Substitutions in a minibinder against a HIRAN domain-containing protein

The target was a HIRAN domain-containing protein from a viral metagenome, possibly a single domain of that protein.

Target sequence: MTDWVRVHGFHYNTYVQNFPVTSFLLAGVSNYKETIESIKIDDILEMEYEPLNLYDKNAIVIKRNSEICGYVPKDTMEKIVSFVPCRVKVIDKRLIKNGIYSLRVDIIL

Starting binder sequence: QKEPEMSKEEAKQALKIGLYLVPQNPEMMSKEDFNKIRNALKDDPEVQKHLKKLGDMVDEYLKKQ

Computed backbone of the complex, before any changes:
């Protein structure tokens, strides 16, 4: 039996550039250098709304415990709002320059 | 070993992909397909809110048919 799960799951497992389509790069990571420095691949982080955000009341923050790691980019928020709140896993971390990293996470349920 | 229709791992992947795709493509998941996911995950307390969200989307589309 071909079912929805196996058909669509395979299509979405063949990703652009080896990353799941549900993954995204965090925005604003350069503002949280000490926290980002200590983050490792496979770490589990929290994705949740930050309604008291002074700049965007719809902001979705990524946190490790109480430490902010970054934010969901504006252009990604509409694609993943149905998941919020949930956990995310660090799947890629790259040094860009002198203590500045890019951090990619994927949704886990 | 028993693996009926859908393992928990397969069901979690389906739930994740469903929550990603169904908002923009509500016709892609039938109620029957959703029930398979729900049945496989009914004892997992961490995903019940997400299961409800997906089920509501499926039910919303059916109401408009």
């Amino acid at each position: 039996m071909t079912d929805w799960v196996r058909v669509h799951g395979f299509h979405y497992n063949t990703y652009v550039q080896n990353f799941p389509v549900t993954s995204f790069l965090l925005a604003g990571v350069s503002n949280y250098k000490e926290t980002i420095e200590s983050i490792k691949i496979d770490d589990i982080l929290e994705m949740e709304y930050e309604p008291l955000n002074l700049y965007d009341k719809n902001a979705i923050v990524i946190k490790r415990n109480s430490e902010i790691c970054g934010y969901v980019p504006k252009d990604t928020m509409e694609k993943i709002v149905s998941f919020v709140p949930c956990r995310v896993k660090v799947i890629d971390k790259r040094l860009i320059k002198n203590g500045i990293y890019s951090l990619r996470v994927d949704i886990i349920l | 070993q028993k693996e009926p229709e859908m393992s928990k791992e397969e069901a979690k992947q389906a739930l994740k992909i469903g929550l990603y795709l169904v908002p923009q493509n509500p016709e892609m998941m039938s109620k029957e397909d959703f029930n398979k996911i729900r049945n496989a995950l009914k004892d997992d307390p961490e995903v019940q809110k997400h299961l409800k969200k997906l089920g509501d989307m499926v039910d919303e589309y059916l109401k408009k048919q």

All structures and binding outcomes described here came from computation, and none was measured.

In the first trial, K49M ranked better than the starting design. The binder's K49, in helix 3, had made no steady contact, whereas methionine lay against the target's P85, probably because a flexible nonpolar chain suits the proline ring. The binder's K12 and K53 also gained packing with the target's L109 and S82, respectively, while its Q13 lost a hydrogen bond to the target's N13. This variant became the running best.

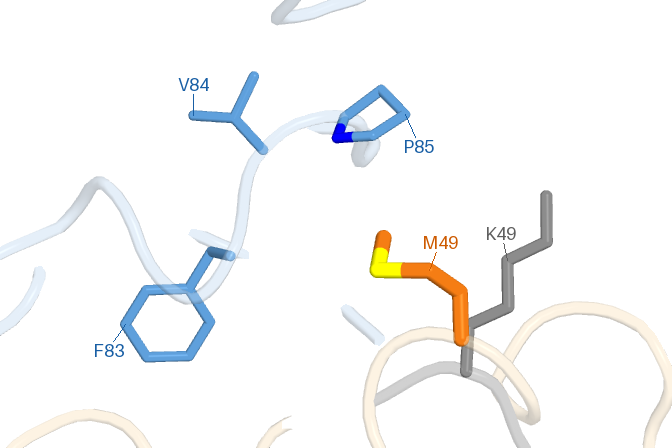
K49M beside target F83, V84 and P85, with the old side chain gray, the new one orange and target residues blue. Each close-up shows one of several predicted models, with close polar atoms joined by dashes; the discussion ignores those that don't recur across predictions.

With L19N/Y20F/M28G/D33F, the design ranked far worse than the running best. In helix 1, the binder's L19 had covered the target's S82 and F83, and its Y20 had rested against the target's V21, T22 and F83. The variant could not be placed reliably, so its new contacts were unknown and no single substitution could be blamed.

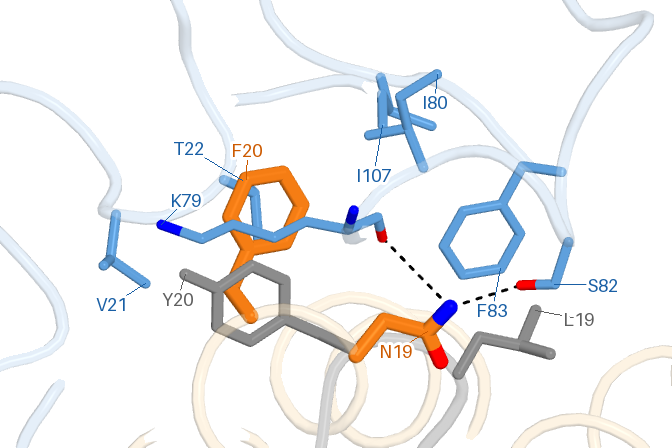
Y20F and L19N near target V21, T22, S82 and F83.

Y20W/L21D/K36Y/V47Y also ranked far worse, and its position on the target was uncertain. Besides enlarging residue 20, it put a charge where the binder's L21 had met the target's Y12, and a bulky ring where its V47 had met the target's L109. Either could have disrupted nonpolar packing.

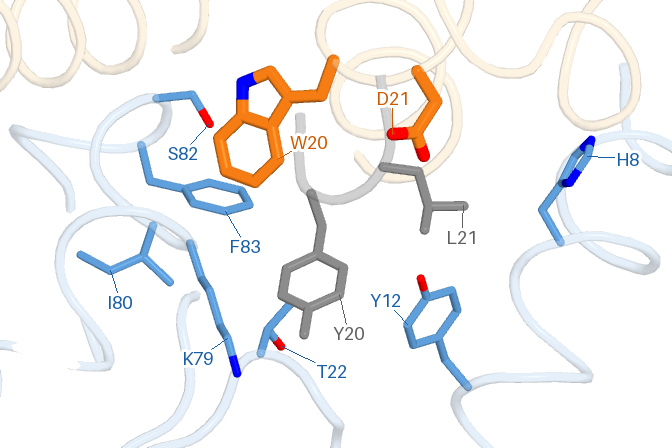
Y20W and L21D, overlaid on the earlier pose, near target Y12, T22 and F83.

Under M28G alone, the modelled interface deteriorated sharply. This binder loop residue had touched the target's H8 and formed a backbone hydrogen bond to its W4. Glycine removes the side chain and loosens the backbone, either of which might explain why no dependable pose emerged. This substitution could also have been enough to account for the second trial's result.

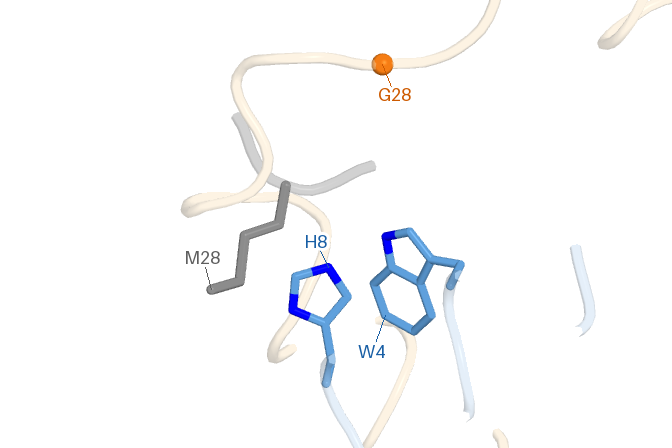
M28G, overlaid on the earlier pose, near target W4 and H8.

M6F/K16I/L19G/Y20W ranked far worse. The binder's K16, in helix 1, had formed a salt bridge with the target's D106, hydrogen bonded to its T22 and I107 backbone, and lain along its T22, F83 and I107. Isoleucine cannot supply those polar interactions, but the other substitutions and an unresolved pose left its share of the loss unclear.

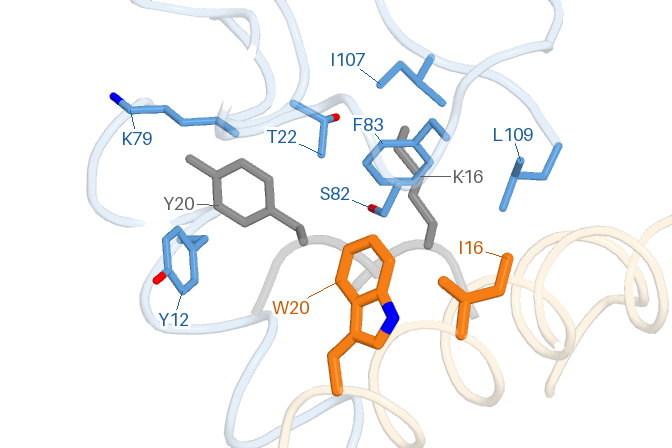
Y20W and K16I, overlaid on the earlier pose, near target T22, F83 and I107.

Predicted affinity decreased greatly with E3K/K16E/G18M/M57L. Apart from K16, these binder residues had made little or no contact. Glutamate facing the target's D106 would be expected to turn attraction into repulsion, although there was no trustworthy pose in which to check this.

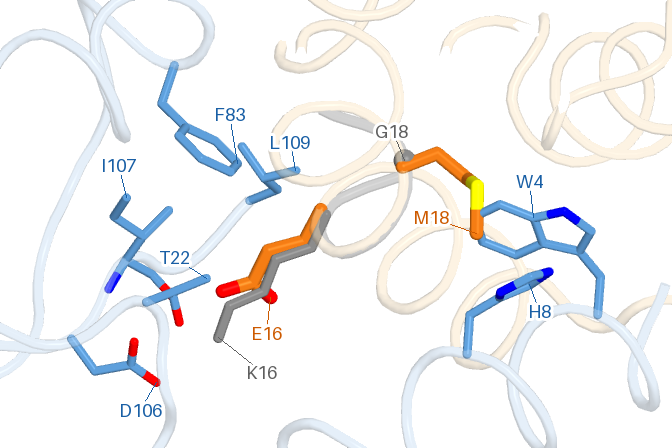
K16E and G18M, overlaid on the earlier pose, near target W4, T22 and D106.

M49A ranked worse. Alanine did not reach the target's P85, and the binder's K53 lost its packing with the target's S82. This undid two gains of the first trial, supporting the inference that position 49 needed length as well as nonpolar character.

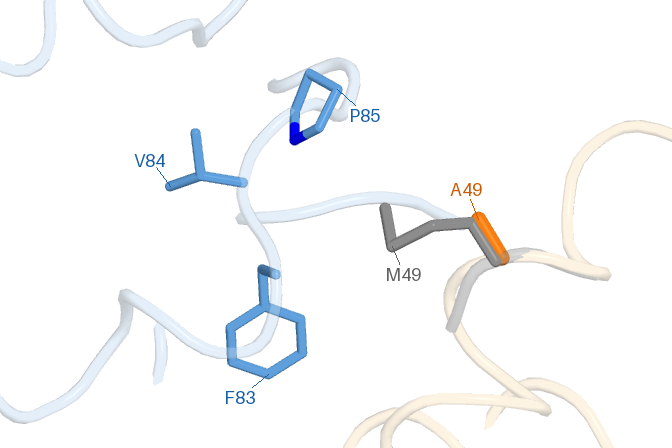
M49A beside target F83, V84 and P85.

For A14L/I17G/Y20L/M49E, the modelled interface deteriorated greatly. The binder shifted, and although its L14 met the target's W4, G17 lost the contact that isoleucine had made there. The binder's L20 kept the target's F83 but exchanged V21 and T22 for P20 and K79, and glutamate at position 49 lost the target's P85. Several of these changes may have contributed.

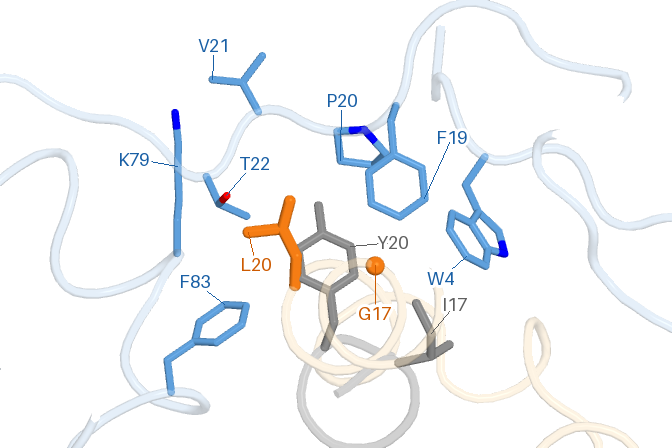
Y20L and I17G near target W4, P20, K79 and F83.

On its own, K16L ranked far worse, with no reliable placement on the target. Leucine offers hydrocarbon for packing but has no charged tip, which suggested that the binder depended on the lysine's salt bridge and hydrogen bonds around the target's D106, T22 and I107.

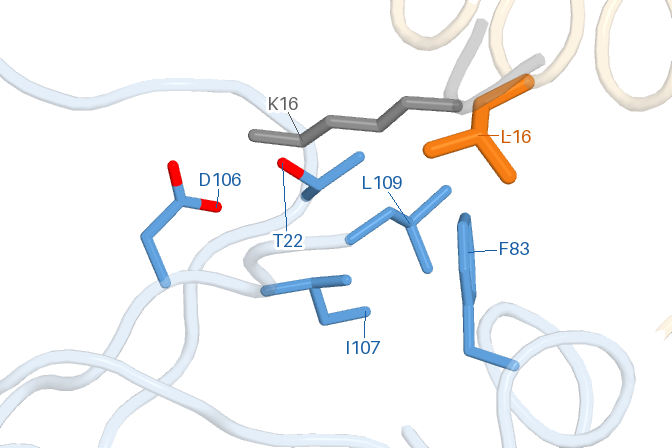
K16L, overlaid on the earlier pose, near target T22, D106 and I107.

Y20I brought a large decrease in predicted affinity. Isoleucine still touched the target's T22 and F83 and gained K79, but lost V21. New contacts from the binder's K12 and A14 did not compensate. A short, branched side chain probably filled this site less well than the broad tyrosine ring.

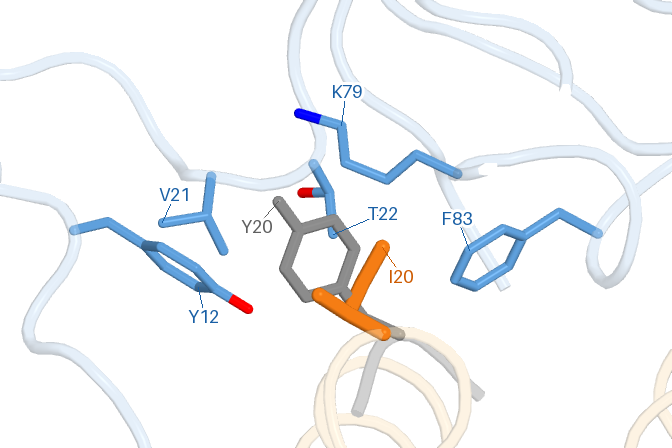
Y20I among target V21, T22, K79 and F83.

The variant E10D/Y20Q/L21M/F34S ranked far worse. In a shifted pose, the binder's Q20 hydrogen bonded to the backbone of the target's V21 and K79, while its M21 left the target's Y12 for Y15 and P20. The binder's M28 lost its hold on the target's W4 and H8. The new hydrogen bonds apparently could not offset the disturbed packing.

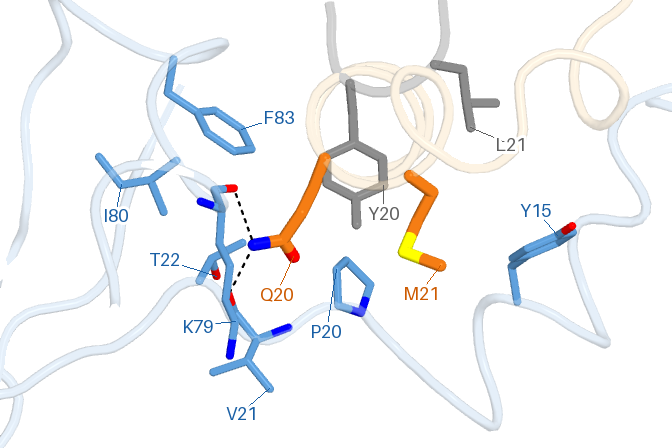
Y20Q and L21M near target Y15, P20, V21 and K79.

With A14E/L19I/D33A/M57N, the modelled interface deteriorated markedly. The binder's I19 still lay against the target's S82 and F83 but lacked the backbone hydrogen bond to S82, and the other three positions lost their faint contacts. The pose moved, separating the binder's I17 from the target's W4 and its Y20 from the target's V21. Which substitution drove the movement was unclear.

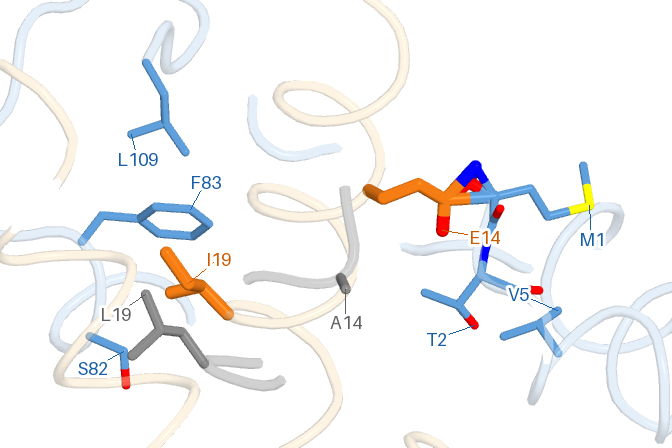
L19I and A14E near target V5, S82 and F83.

L19F/Y20H/M28F/F34E ranked far worse and gave no credible binding geometry. It altered both the binder's L19 and Y20, which had shared the target's F83, together with the loop methionine. The new rings may have fitted poorly, but their effects could not be separated.

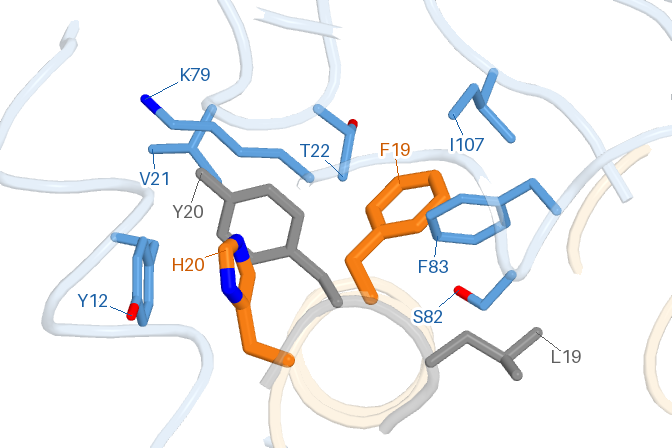
L19F and Y20H, overlaid on the earlier pose, near target T22, S82 and F83.

K36N left predicted affinity essentially unchanged. Neither lysine nor asparagine at this position in binder helix 2 made steady contact with the target, which probably explained the tolerance. The substitution was not carried forward.

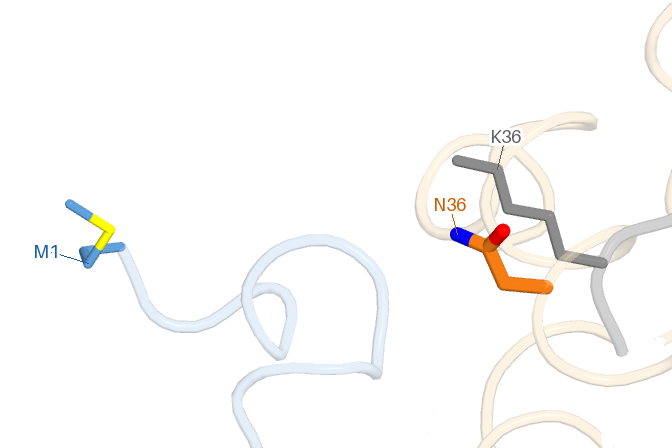
K36N with target M1.

With K16Y, predicted affinity decreased steeply, and the binder could not be positioned with confidence. Tyrosine can donate a hydrogen bond, but it is bulky and cannot form a salt bridge with the target's D106. Together with the leucine, isoleucine and glutamate variants, this pointed to a need for a slender, positively charged side chain.

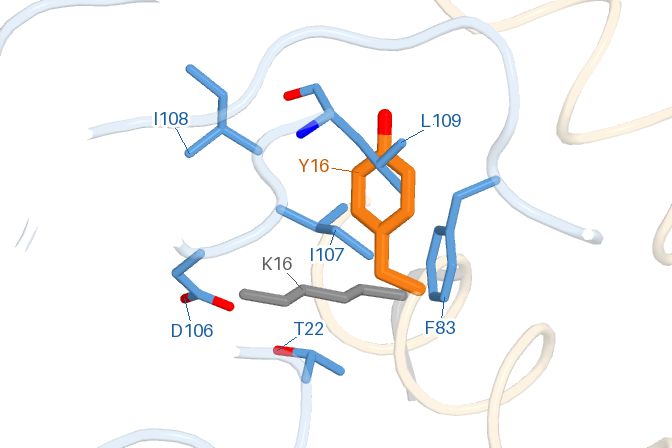
K16Y, overlaid on the earlier pose, near target T22, D106 and I107.

Q13R/F34W/E46M/H50N ranked far worse. In a displaced pose, the binder's R13 gained a salt bridge with the target's D3, but M46 lost the one glutamate had made with the target's R87. The binder's H50 had hydrogen bonded to the backbone of the target's F83 and P85 and nestled against its F83 and L109, whereas asparagine only grazed L109. Weaker anchoring of helix 3 was a plausible cause.

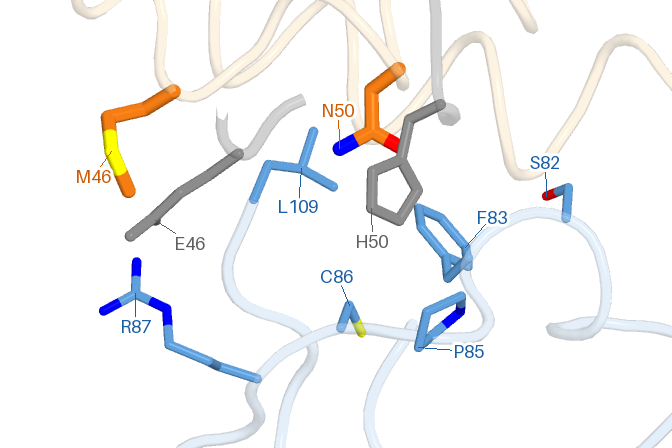
H50N and E46M near target F83, P85, R87 and L109.

The modelled interface deteriorated strongly with K53L. Leucine kept contact with the target's S82 but could not reproduce the lysine's hydrogen bonds to the backbone of S82 and V84. The binder's M49 also lost the target's P85, and its K16 lost the hydrogen bond to the target's T22. The lysine's amino group thus seemed to help seat the binder as a whole.

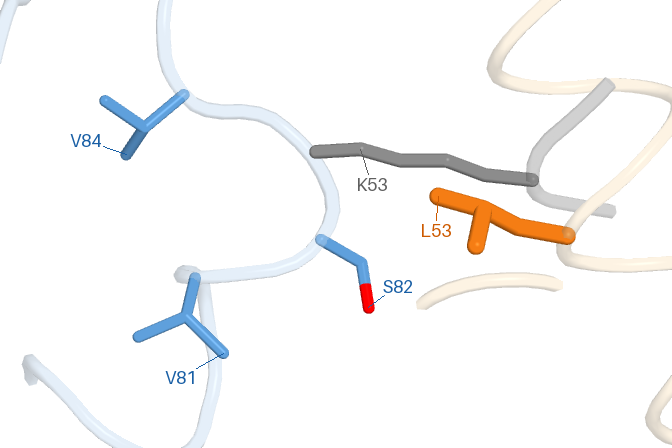
K53L beside target V81, S82 and V84.

Q13E/L21F/K36R/P45E ranked better and became the running best. The binder's F21 met the target's Y12 as leucine had, perhaps more favorably given its aromatic ring, while E13, R36 and E45 made no steady contact. The binder's K12 gained a hydrogen bond to the target's L109 backbone. Its M28 gained the target's Y12 and gave up the backbone hydrogen bond to W4, which was therefore apparently dispensable. No substitution was tested alone, so the gain belonged to the group.

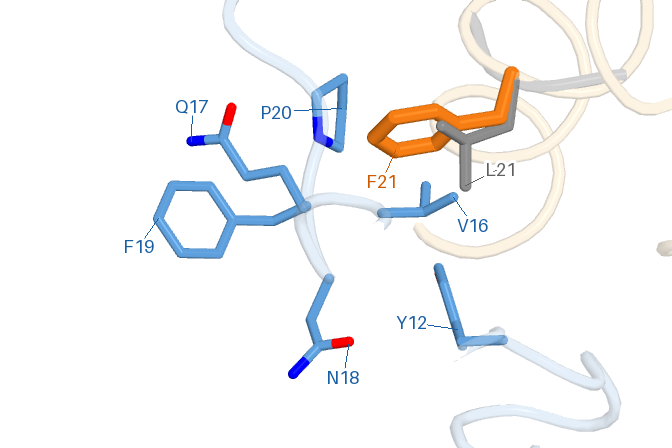
L21F, with the old binder overlaid on the new pose, near target Y12, F19 and P20.

The best design overall carried Q13E/L21F/K36R/P45E/K49M. It ranked far better than the starting design, and its interface was predicted with confidence.

Final binder sequence: QKEPEMSKEEAKEALKIGLYFVPQNPEMMSKEDFNRIRNALKDDEEVQMHLKKLGDMVDEYLKKQ

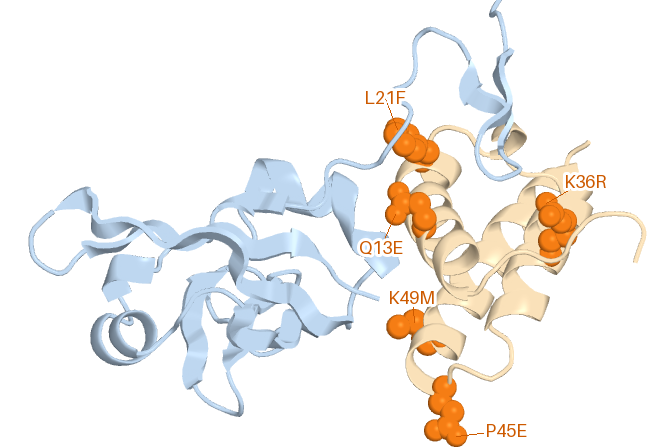
The final complex, with the target pale blue, the binder pale orange and the side chains that differ from the start as orange spheres.

The predictions favored a binder that gripped the target around F83 with helices 1 and 3. Single substitutions supported lysine at binder position 16 for the target's D106, T22 and I107, tyrosine at 20 for its V21, T22 and F83, methionine at 49 for its P85, and lysine at 53 for the backbone of its S82 and V84. They also favored methionine over glycine at loop position 28. Support was less direct for the binder's L19 on target S82 and F83, F21 on target Y12, E46 opposite target R87, H50 along the backbone of target F83 and P85, and K12, L15 and V47 around target L109. The changes to avoid were replacing the lysines at 16 and 53 with uncharged residues, shrinking the side chains at 20 or 49, and placing glycine at 28.